# Side-chain changes in a minibinder directed at DinB

A loop phenylalanine, with a second phenylalanine directly beside it, is the most distinctive residue of the site examined here on the putative damage-inducible protein DinB of Aliiruegeria haliotis. The binder is a helical miniprotein of 72 residues.

Target sequence: MVSVEFVREMARYNEWQNTALGAAAAALDSDALTRDRGAFFGSILATLNHLLWADRLWMSRLAGWEAPAGSMTENLSLCPTLACWAGDRARADGRIRLWAQRLRPANLRGDLVWYSGLQGKDIVKPIATCVTHMFNHQTHHRGQVHAMLTAAGAETAATDLVFMPEE

Starting binder sequence: SLSDEELIQELENAKNPNELYQALAKALRRVIRKKAAGEDASELAKAVDEYYELNMDVLLSGDTSVFEKRNQ

Computed backbone of the complex, before any changes:
């Protein structure tokens, strides 16, 4: 379903967009970042926190990262400030890019398996689907952040992948 | 308009993943609004966390047997 080249491209896009959203969000104060704006996760910062937490969760399954602490409601306050988030996000993006650079086609074949304590059994999903979901989930919720940023009057950068600078 | 207790009841009474997801979306939004207003959301947040984890596991596995006792 997916190639290593696709995963590498999406890891670069993820970092490019997260850097851009962090820069746009930096124009806003703490009240503007934490205000409930009616988005699914409420605020700009809560949505950014959820994305970081979710990436750590998926990377714990895909690449053996330490599983993130916190629950569905707790992850929304993962980083108390934008500066905390930006630092942690940049570190996660760098690690994801390194993982993507080291991928071989065989790593994307087959199934990802993890234990569900609630189901009392292993969950089995195609690795390619899990990787695709992680990047799709990122883009979906970044769209919510972008909408909140523009509504707040922040200047945002280009989001179209085809405008991503070459390396 | 539902109370926190009524929202928790909807989570407990959901009979399938779609009903549970809809109840979770409402309850999560309430938790977010209460936290933004400085109100205590701890009981509702605990329920949301428990049932969200359950629903995600069911959706990922495709195994709906956990709902069978609710359908009795």
């Amino acid at each position: 379903m997916v190639s290593v080249e696709f995963v590498r491209e999406m890891a670069r896009y993820n970092e490019w967009q997260n850097t851009a959203l962090g820069a746009a969000a930096a124009a806003l104060d703490s009240d503007a970042l934490t205000r409930d704006r009616g988005a699914f996760f409420g605020s700009i910062l809560a949505t950014l926190n959820h994305l970081l937490w979710a990436d750590r969760l998926w990377m714990s399954r895909l690449a053996g990262w330490e599983a993130p602490a916190g629950s569905m409601t707790e992850n929304l306050s993962l980083c108390p400030t934008l500066a905390c988030w930006a630092g942690d996000r940049a570190r996660a993006d760098g690690r994801i890019r390194l993982w993507a650079q080291r991928l071989r086609p065989a790593n994307l074949r087959g199934d990802l398996v993890w234990y569900s304590g609630l189901q009392g059994k292993d969950i089995v999903k195609p690795i390619a689907t899990c990787v695709t979901h992680m990047f799709n989930h990122q883009t979906h919720h970044r769209g919510q952040v972008h909408a909140m940023l523009t509504a707040a009057g922040a200047e945002t950068a280009a989001t179209d992948l085809v405008f991503m600078p070459e390396e | 308009s539902l109370s926190d207790e009524e929202l928790i009841q909807e989570l407990e009474n959901a009979k399938n993943p779609n009903e549970l997801y809809q109840a979770l979306a409402k309850a999560l939004r309430r938790v977010i609004r209460k936290k933004a207003a400085g109100e205590d959301a701890s009981e509702l947040a605990k329920a949301v966390d428990e049932y969200y984890e359950l629903n995600m596991d069911v959706l990922l596995s495709g195994d709906t047997s956990v709902f069978e006792k609710r359908n009795q």

Binder helix 2 lies against the loop bearing target Phe40 and Phe41. Helix 3 runs past target Ser71, Met72 and Thr73 towards the strands and loop spanning target Trp114 to Lys125. All structures are predicted, and each effect is computed by comparing modelled interfaces rather than measured. Each variant is made from, and compared with, the best design so far, called the incumbent.

## L28E/D49R/L60Y

Against the incumbent, the L28E/D49R/L60Y variant is predicted to lose heavily on affinity. Originally, binder Leu28 rests on target Phe40 and Phe41, Asp49 hydrogen-bonds to target Ser71 and Thr73, and Leu60 meets target Trp114 and Lys125. The variant cannot be placed reliably. A charge against aromatic rings and a reversed charge in a polar network are both plausible causes, but neither is isolated.

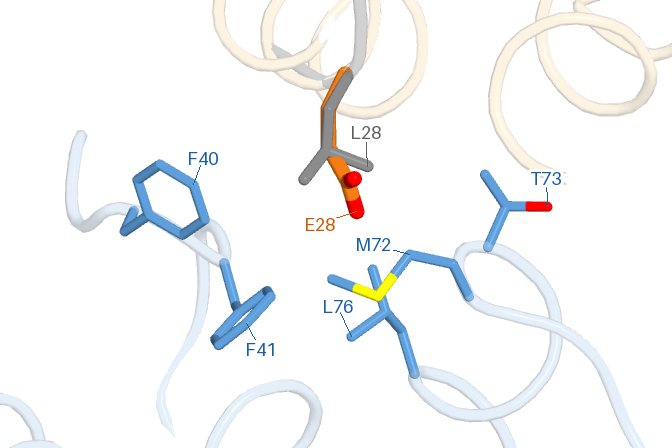
L28E overlaid on the earlier pose, with the old side chain gray, the new one orange, and target Phe40, Phe41, Met72, Thr73 and Leu76 blue. Each close-up shows one of several predicted models, with close polar atoms joined by dashes; the text follows the consensus of the predictions, so the two can differ.

## I32G/A45M/L54A

Predicted binding strength for I32G/A45M/L54A is far lower than for the incumbent. Binder Ile32 normally lies against target Phe41 and Leu76, Ala45 meets target Thr73, and Leu54 grazes target Leu118. No dependable binding arrangement remains. Glycine removes nonpolar surface and tends to destabilize helices, although the other mutations may contribute.

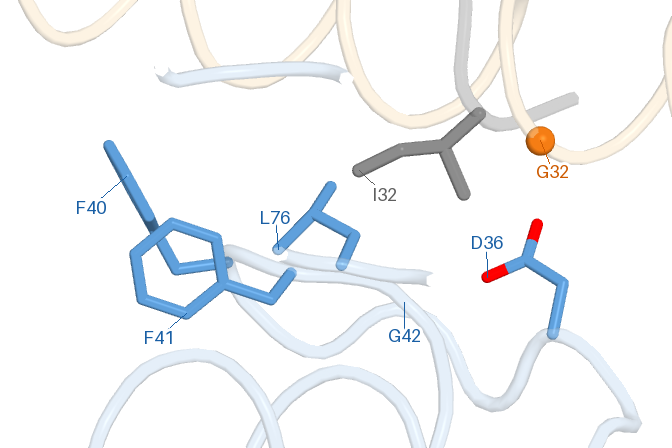
I32G beside target Phe40, Phe41, Gly42 and Leu76.

## D63Y

Modelled binding after D63Y is much weaker. Asp63, in the binder loop after helix 3, forms a salt bridge with target Lys121, whereas tyrosine finds no lasting partner. The charge pair appears to secure this end of the interface.

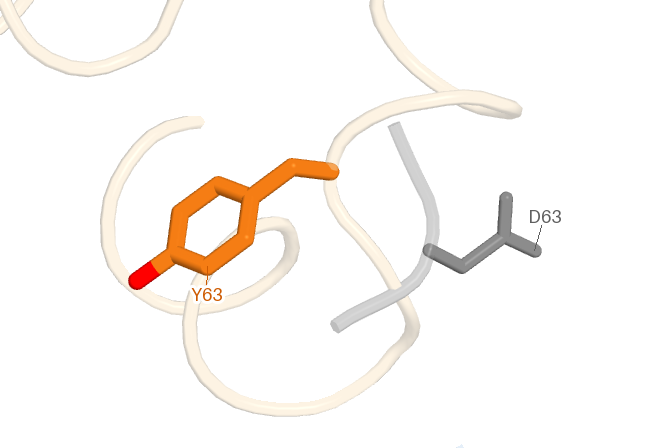
D63Y with the old binder overlaid on the new pose and no target residue near enough to draw.

## D63N

Incorporating D63N is expected to reduce affinity. Asparagine keeps roughly the shape of aspartate without its charge, and exchanges the salt bridge to target Lys121 for a hydrogen bond to target Gln119. That partial compensation may explain why it costs less than tyrosine. The binder keeps Asp63.

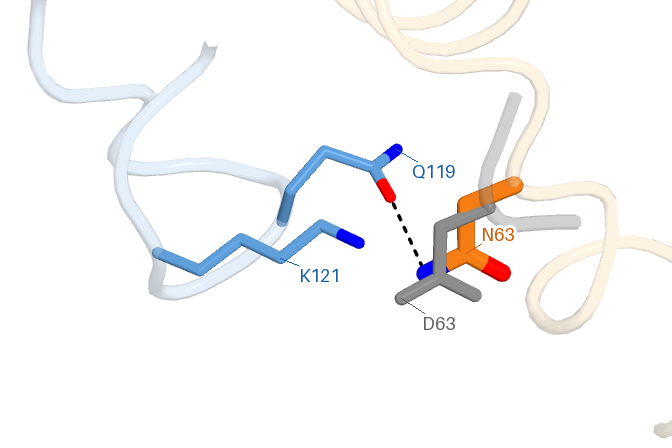
D63N with target Gln119 and Lys121.

## Y21D

In comparison to the incumbent, the binder carrying Y21D shows a predicted loss of affinity. Tyr21, on binder helix 2, only brushes target Phe40, and aspartate makes no persistent contact. A short, charged side chain probably makes a poor neighbour for that ring.

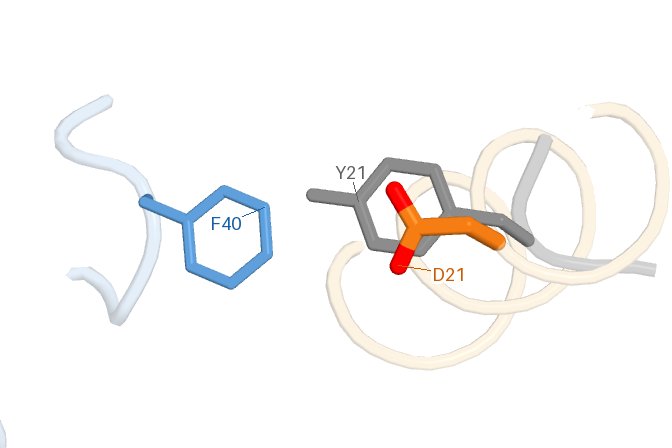
Y21D near target Phe40.

## R29W

The computed effect of R29W on target engagement is a large reduction. Arg29, on binder helix 2, forms a salt bridge with target Asp36, hydrogen-bonds to the backbone of target Ala39, and lies along target Gly38 and Phe40. With tryptophan, the binder's placement becomes uncertain, presumably because a rigid, neutral ring cannot reproduce these polar interactions.

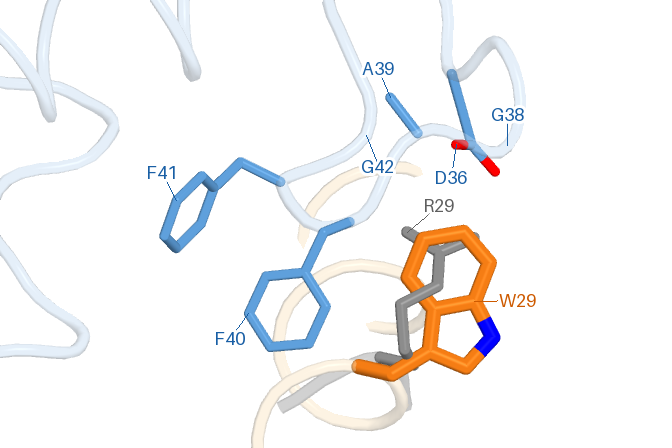
R29W beside target Asp36 and the loop from Gly38 to Gly42.

## L28S/D49L/Y52V

The L28S/D49L/Y52V variant loses to the incumbent by a wide margin in predicted affinity. Serine shortens the binder side chain that covered target Phe40 and Phe41, leucine cannot make the aspartate's hydrogen bonds to target Ser71 and Thr73, and valine replaces a ring that rested on target Met72. No reliable complex emerges, and the loss cannot be divided among the three.

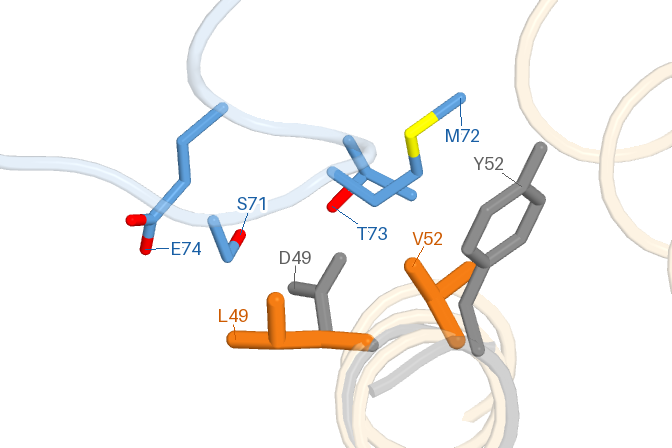
D49L and Y52V overlaid on the earlier pose, with target Ser71 to Glu74.

## L60I

Binding strength for L60I is computed to be lower than for the incumbent. Isoleucine, near the end of binder helix 3, retains the contacts with target Trp114 and Lys125, including a backbone hydrogen bond to the latter, and adds target Trp58 and Ile123. The contacts do not explain the loss, though a β-branched residue may suit the helix less well.

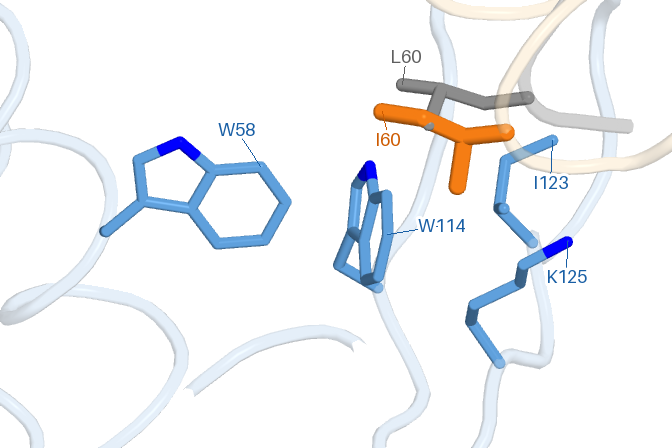
L60I among target Trp58, Trp114, Ile123 and Lys125.

## Y21F

Predicted binding after Y21F is stronger. Phenylalanine, like tyrosine, makes only glancing contact with target Phe40, so no new interaction accounts for the gain. Together with the aspartate result, this suggests a preference for a nonpolar side chain at binder position 21. The Y21F variant replaces the starting design as the incumbent.

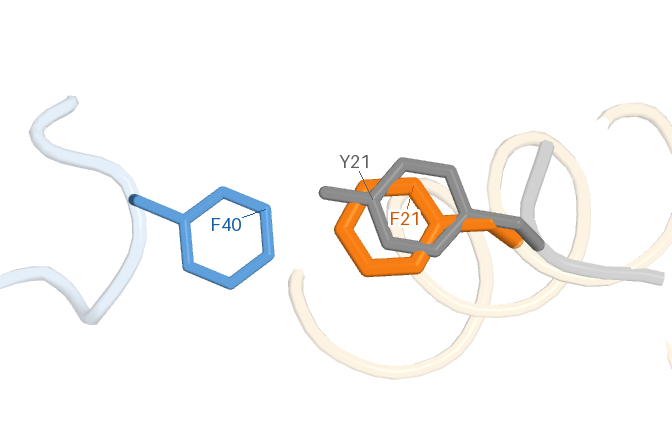
Y21F near target Phe40.

## L28K/I32R/D49N

Incorporating L28K/I32R/D49N is predicted to reduce affinity sharply. Two positive charges replace the binder's hydrophobic contacts with target Phe40, Phe41 and Leu76, while the carboxylate facing target Ser71 and Thr73 becomes an amide. The variant has no well-defined position on the target. Charging the nonpolar patch is a likely cause, but the part played by D49N is unresolved.

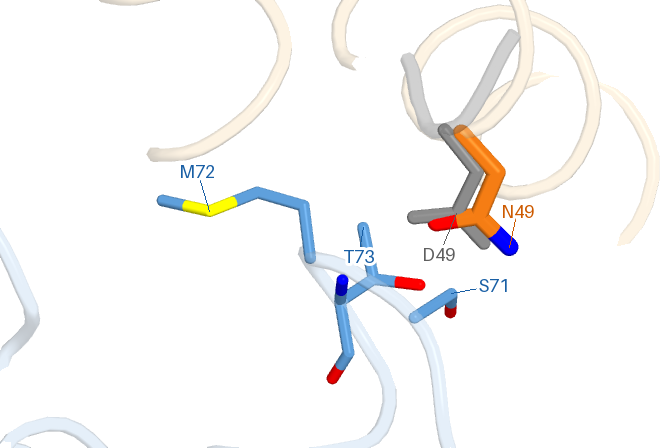
D49N overlaid on the earlier pose, with target Ser71, Met72 and Thr73.

## L60F

Compared with the incumbent, the binder carrying L60F shows a loss of modelled affinity. The incumbent's Leu60 touches target Trp114, Ile123 and Lys125. Phenylalanine keeps Trp114 and the backbone hydrogen bond and reaches target Trp58 and His133, but no longer packs against Ile123 or Lys125. The exchange appears unfavourable, even though binder Leu54 now meets target Leu118, and the variant is set aside.

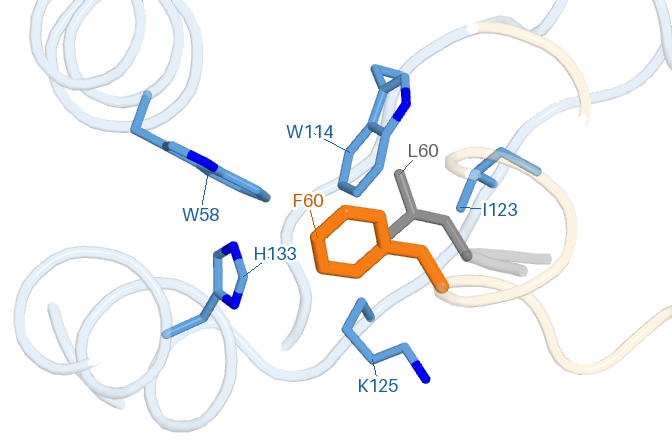
L60F among target Trp58, Trp114, Ile123, Lys125 and His133.

## A25K/A36K/L60F

The predicted effect of A25K/A36K/L60F is improved engagement of the target. On binder helix 2, Lys25 lies against target Phe40 as alanine did, and Lys36 gains a hydrogen bond to target Thr34. Binder Phe60 now reaches target Trp58 and His133 while retaining Trp114, Ile123 and Lys125. Binder Val31, Ile32 and Leu54 also gain contacts with target Thr73, Gly42 and Leu118, respectively.

Because L60F alone is unfavourable, the gain seems to require at least one lysine, acting directly or by changing how the ring sits. All three mutations are carried forward.

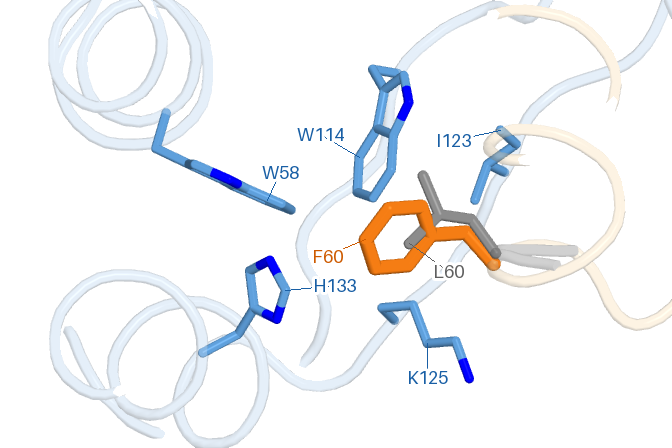
L60F within the triple variant, with target Trp58, Trp114, Ile123, Lys125 and His133.

## A45Q

Against the incumbent, the A45Q variant loses on predicted affinity. Glutamine on binder helix 3 keeps alanine's contact with target Thr73 and adds a hydrogen bond, but binder Val31 loses contact with the same threonine. The larger side chain may crowd this region, and a new hydrogen bond need not repay the cost of shedding water. Ala45 stays.

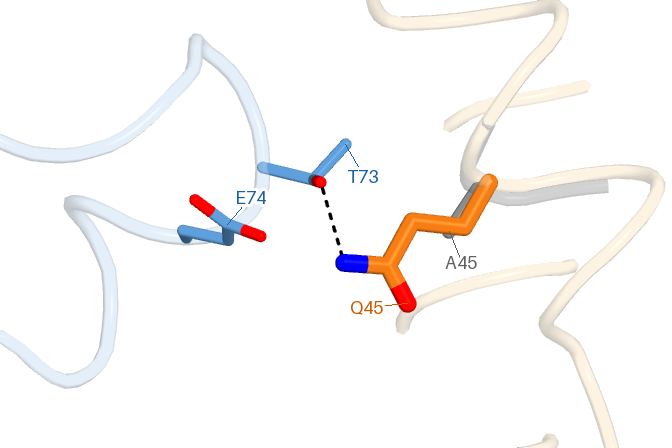
A45Q beside target Thr73 and Glu74.

## K35R/N55L/N71Q

Computed binding strength for K35R/N55L/N71Q is higher than for the incumbent. On binder helix 2, Lys35 scarcely reaches target Thr73, whereas arginine lies against it and hydrogen-bonds to both its side chain and its backbone. Binder positions 55 and 71 make no sustained target contact before or after.

The gain comes despite lost contacts from binder Val31 and Ala45 to target Thr73, and from binder Ile32 to target Leu76. Arginine offers the most visible explanation, but it is not tested alone. This variant becomes the incumbent.

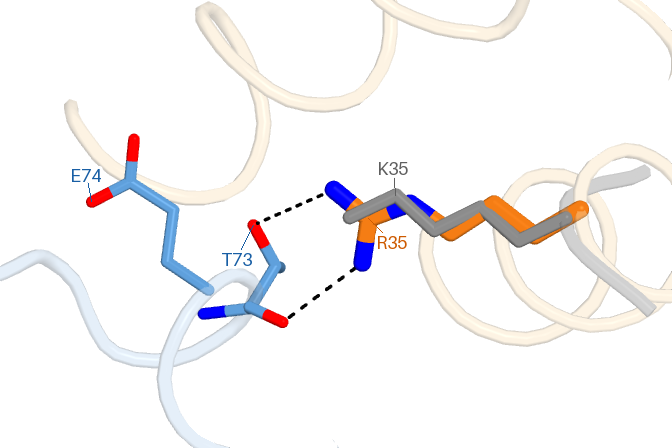
K35R beside target Thr73 and Glu74.

## L2K

Binding after L2K is predicted to be about the same. Neither side chain engages the target from the binder's N-terminal loop, and the mutation is not retained.

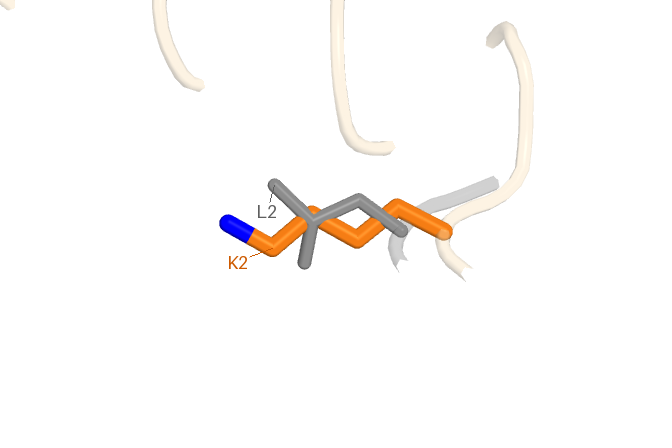
L2K, with no target residue near enough to draw.

## E5A/S42K/E50N

Incorporating E5A/S42K/E50N is not expected to alter affinity appreciably. Binder positions 5, in helix 1, and 42, in helix 3, have no stable target partner, and position 50 skims target Leu118 with either side chain. These peripheral changes in charge seem tolerated, and the incumbent stands.

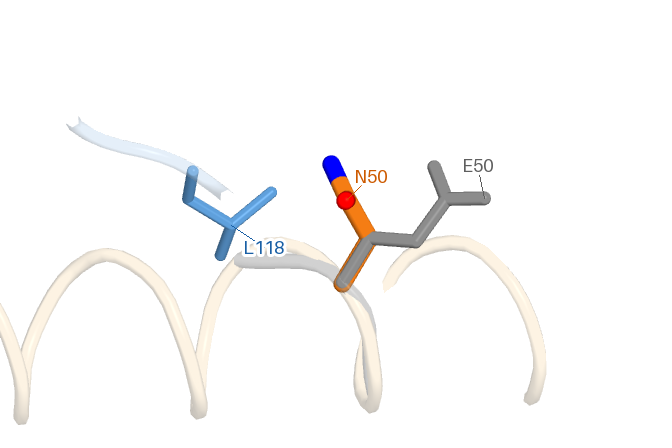
E50N near target Leu118.

## R29Q

Relative to the incumbent, the binder carrying R29Q shows a predicted loss of affinity. Binder Arg29 pairs with target Asp36 and by now hydrogen-bonds to the backbones of both target Gly38 and Ala39. Glutamine merely grazes target Ala39 and Phe40, which suggests that polarity is insufficient without arginine's reach and charge.

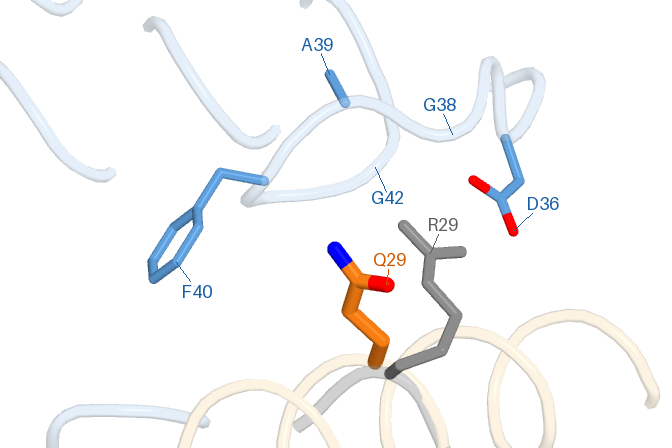
R29Q with target Asp36, Gly38, Ala39 and Phe40.

## R29I

The modelled effect of R29I is greatly reduced target engagement. Isoleucine loses the salt bridge to target Asp36 and the backbone hydrogen bonds, and establishes nothing in their place. Renewed contact between binder Ile32 and target Leu76 does not compensate. As with tryptophan, nonpolar bulk appears ill suited to this polar part of the loop.

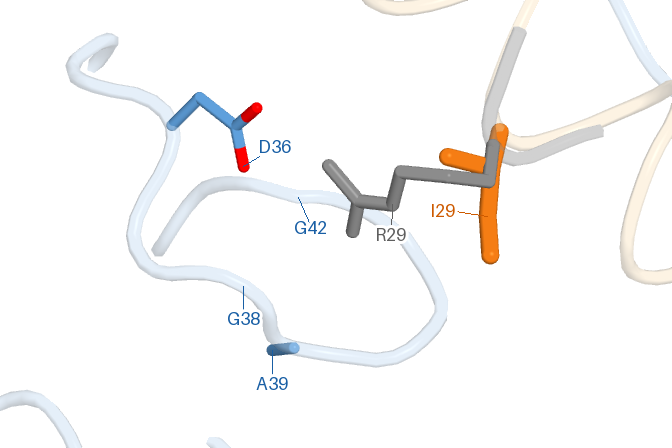
R29I with target Asp36, Gly38, Ala39 and Gly42.

## E5A/A27G/R29Q

Against the incumbent, the E5A/A27G/R29Q variant is predicted to lose on affinity. Binder positions 5 and 27 have no regular target contact, and Gln29 again gives up arginine's network for a light touch on target Ala39 and Phe40. Binder Val31 and Ile32 regain target Thr73 and Leu76, while binder Asp49 approaches the like charge of target Glu74. The loss resembles that of R29Q alone, making that mutation the probable cause.

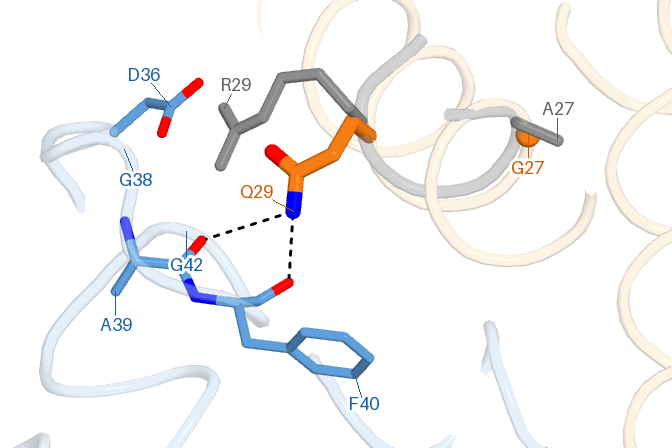
R29Q and A27G with target Asp36, Gly38, Ala39 and Phe40.

## The final design

The best design overall carries Y21F/A25K/K35R/A36K/N55L/L60F/N71Q. It is predicted to bind far more strongly than the starting design, and its interface is modelled with confidence.

Final binder sequence: SLSDEELIQELENAKNPNELFQALKKALRRVIRKRKAGEDASELAKAVDEYYELLMDVLFSGDTSVFEKRQQ

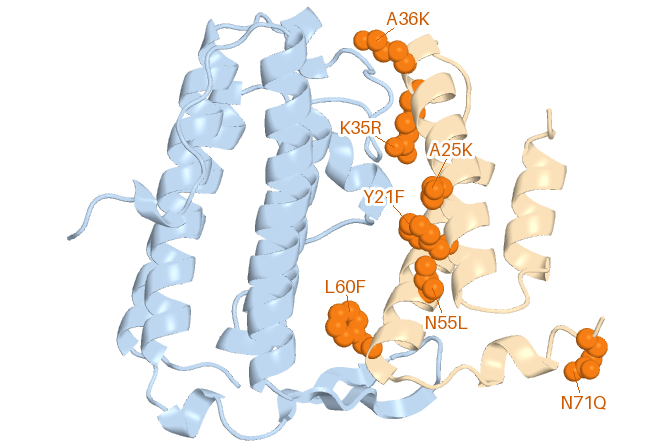
The final complex, with the target pale blue, the binder pale orange, and side chains that differ from the start as orange spheres.

Around target Phe40 and Phe41, the predictions favour nonpolar cover from binder Phe21, Leu28 and Ile32, with Lys25 accommodated alongside. Next to this patch, they favour arginine at binder position 29, which engages both target Asp36 and the loop backbone. Target Ser71 to Thr73 is served by hydrogen bonds from binder Arg35 and Asp49 and by packing from binder Val48 and Tyr52, although none of these is tested singly.

At the other end, binder Asp57 and Ser61 hydrogen-bond to target Ser116 and Gln119, and the predictions favour a negative charge at binder position 63, opposite target Lys121. Binder position 60 suits a hydrophobic side chain against target Trp114, with phenylalanine favoured only in the variant that also brings Lys25 and Lys36.

The predictions argue against replacing binder Arg29 or Asp63, and against aspartate at binder position 21, glutamine at 45 or isoleucine at 60. On the evidence of combined mutations, they also disfavour charged or very small side chains at binder positions 28 and 32, and the loss of Asp49.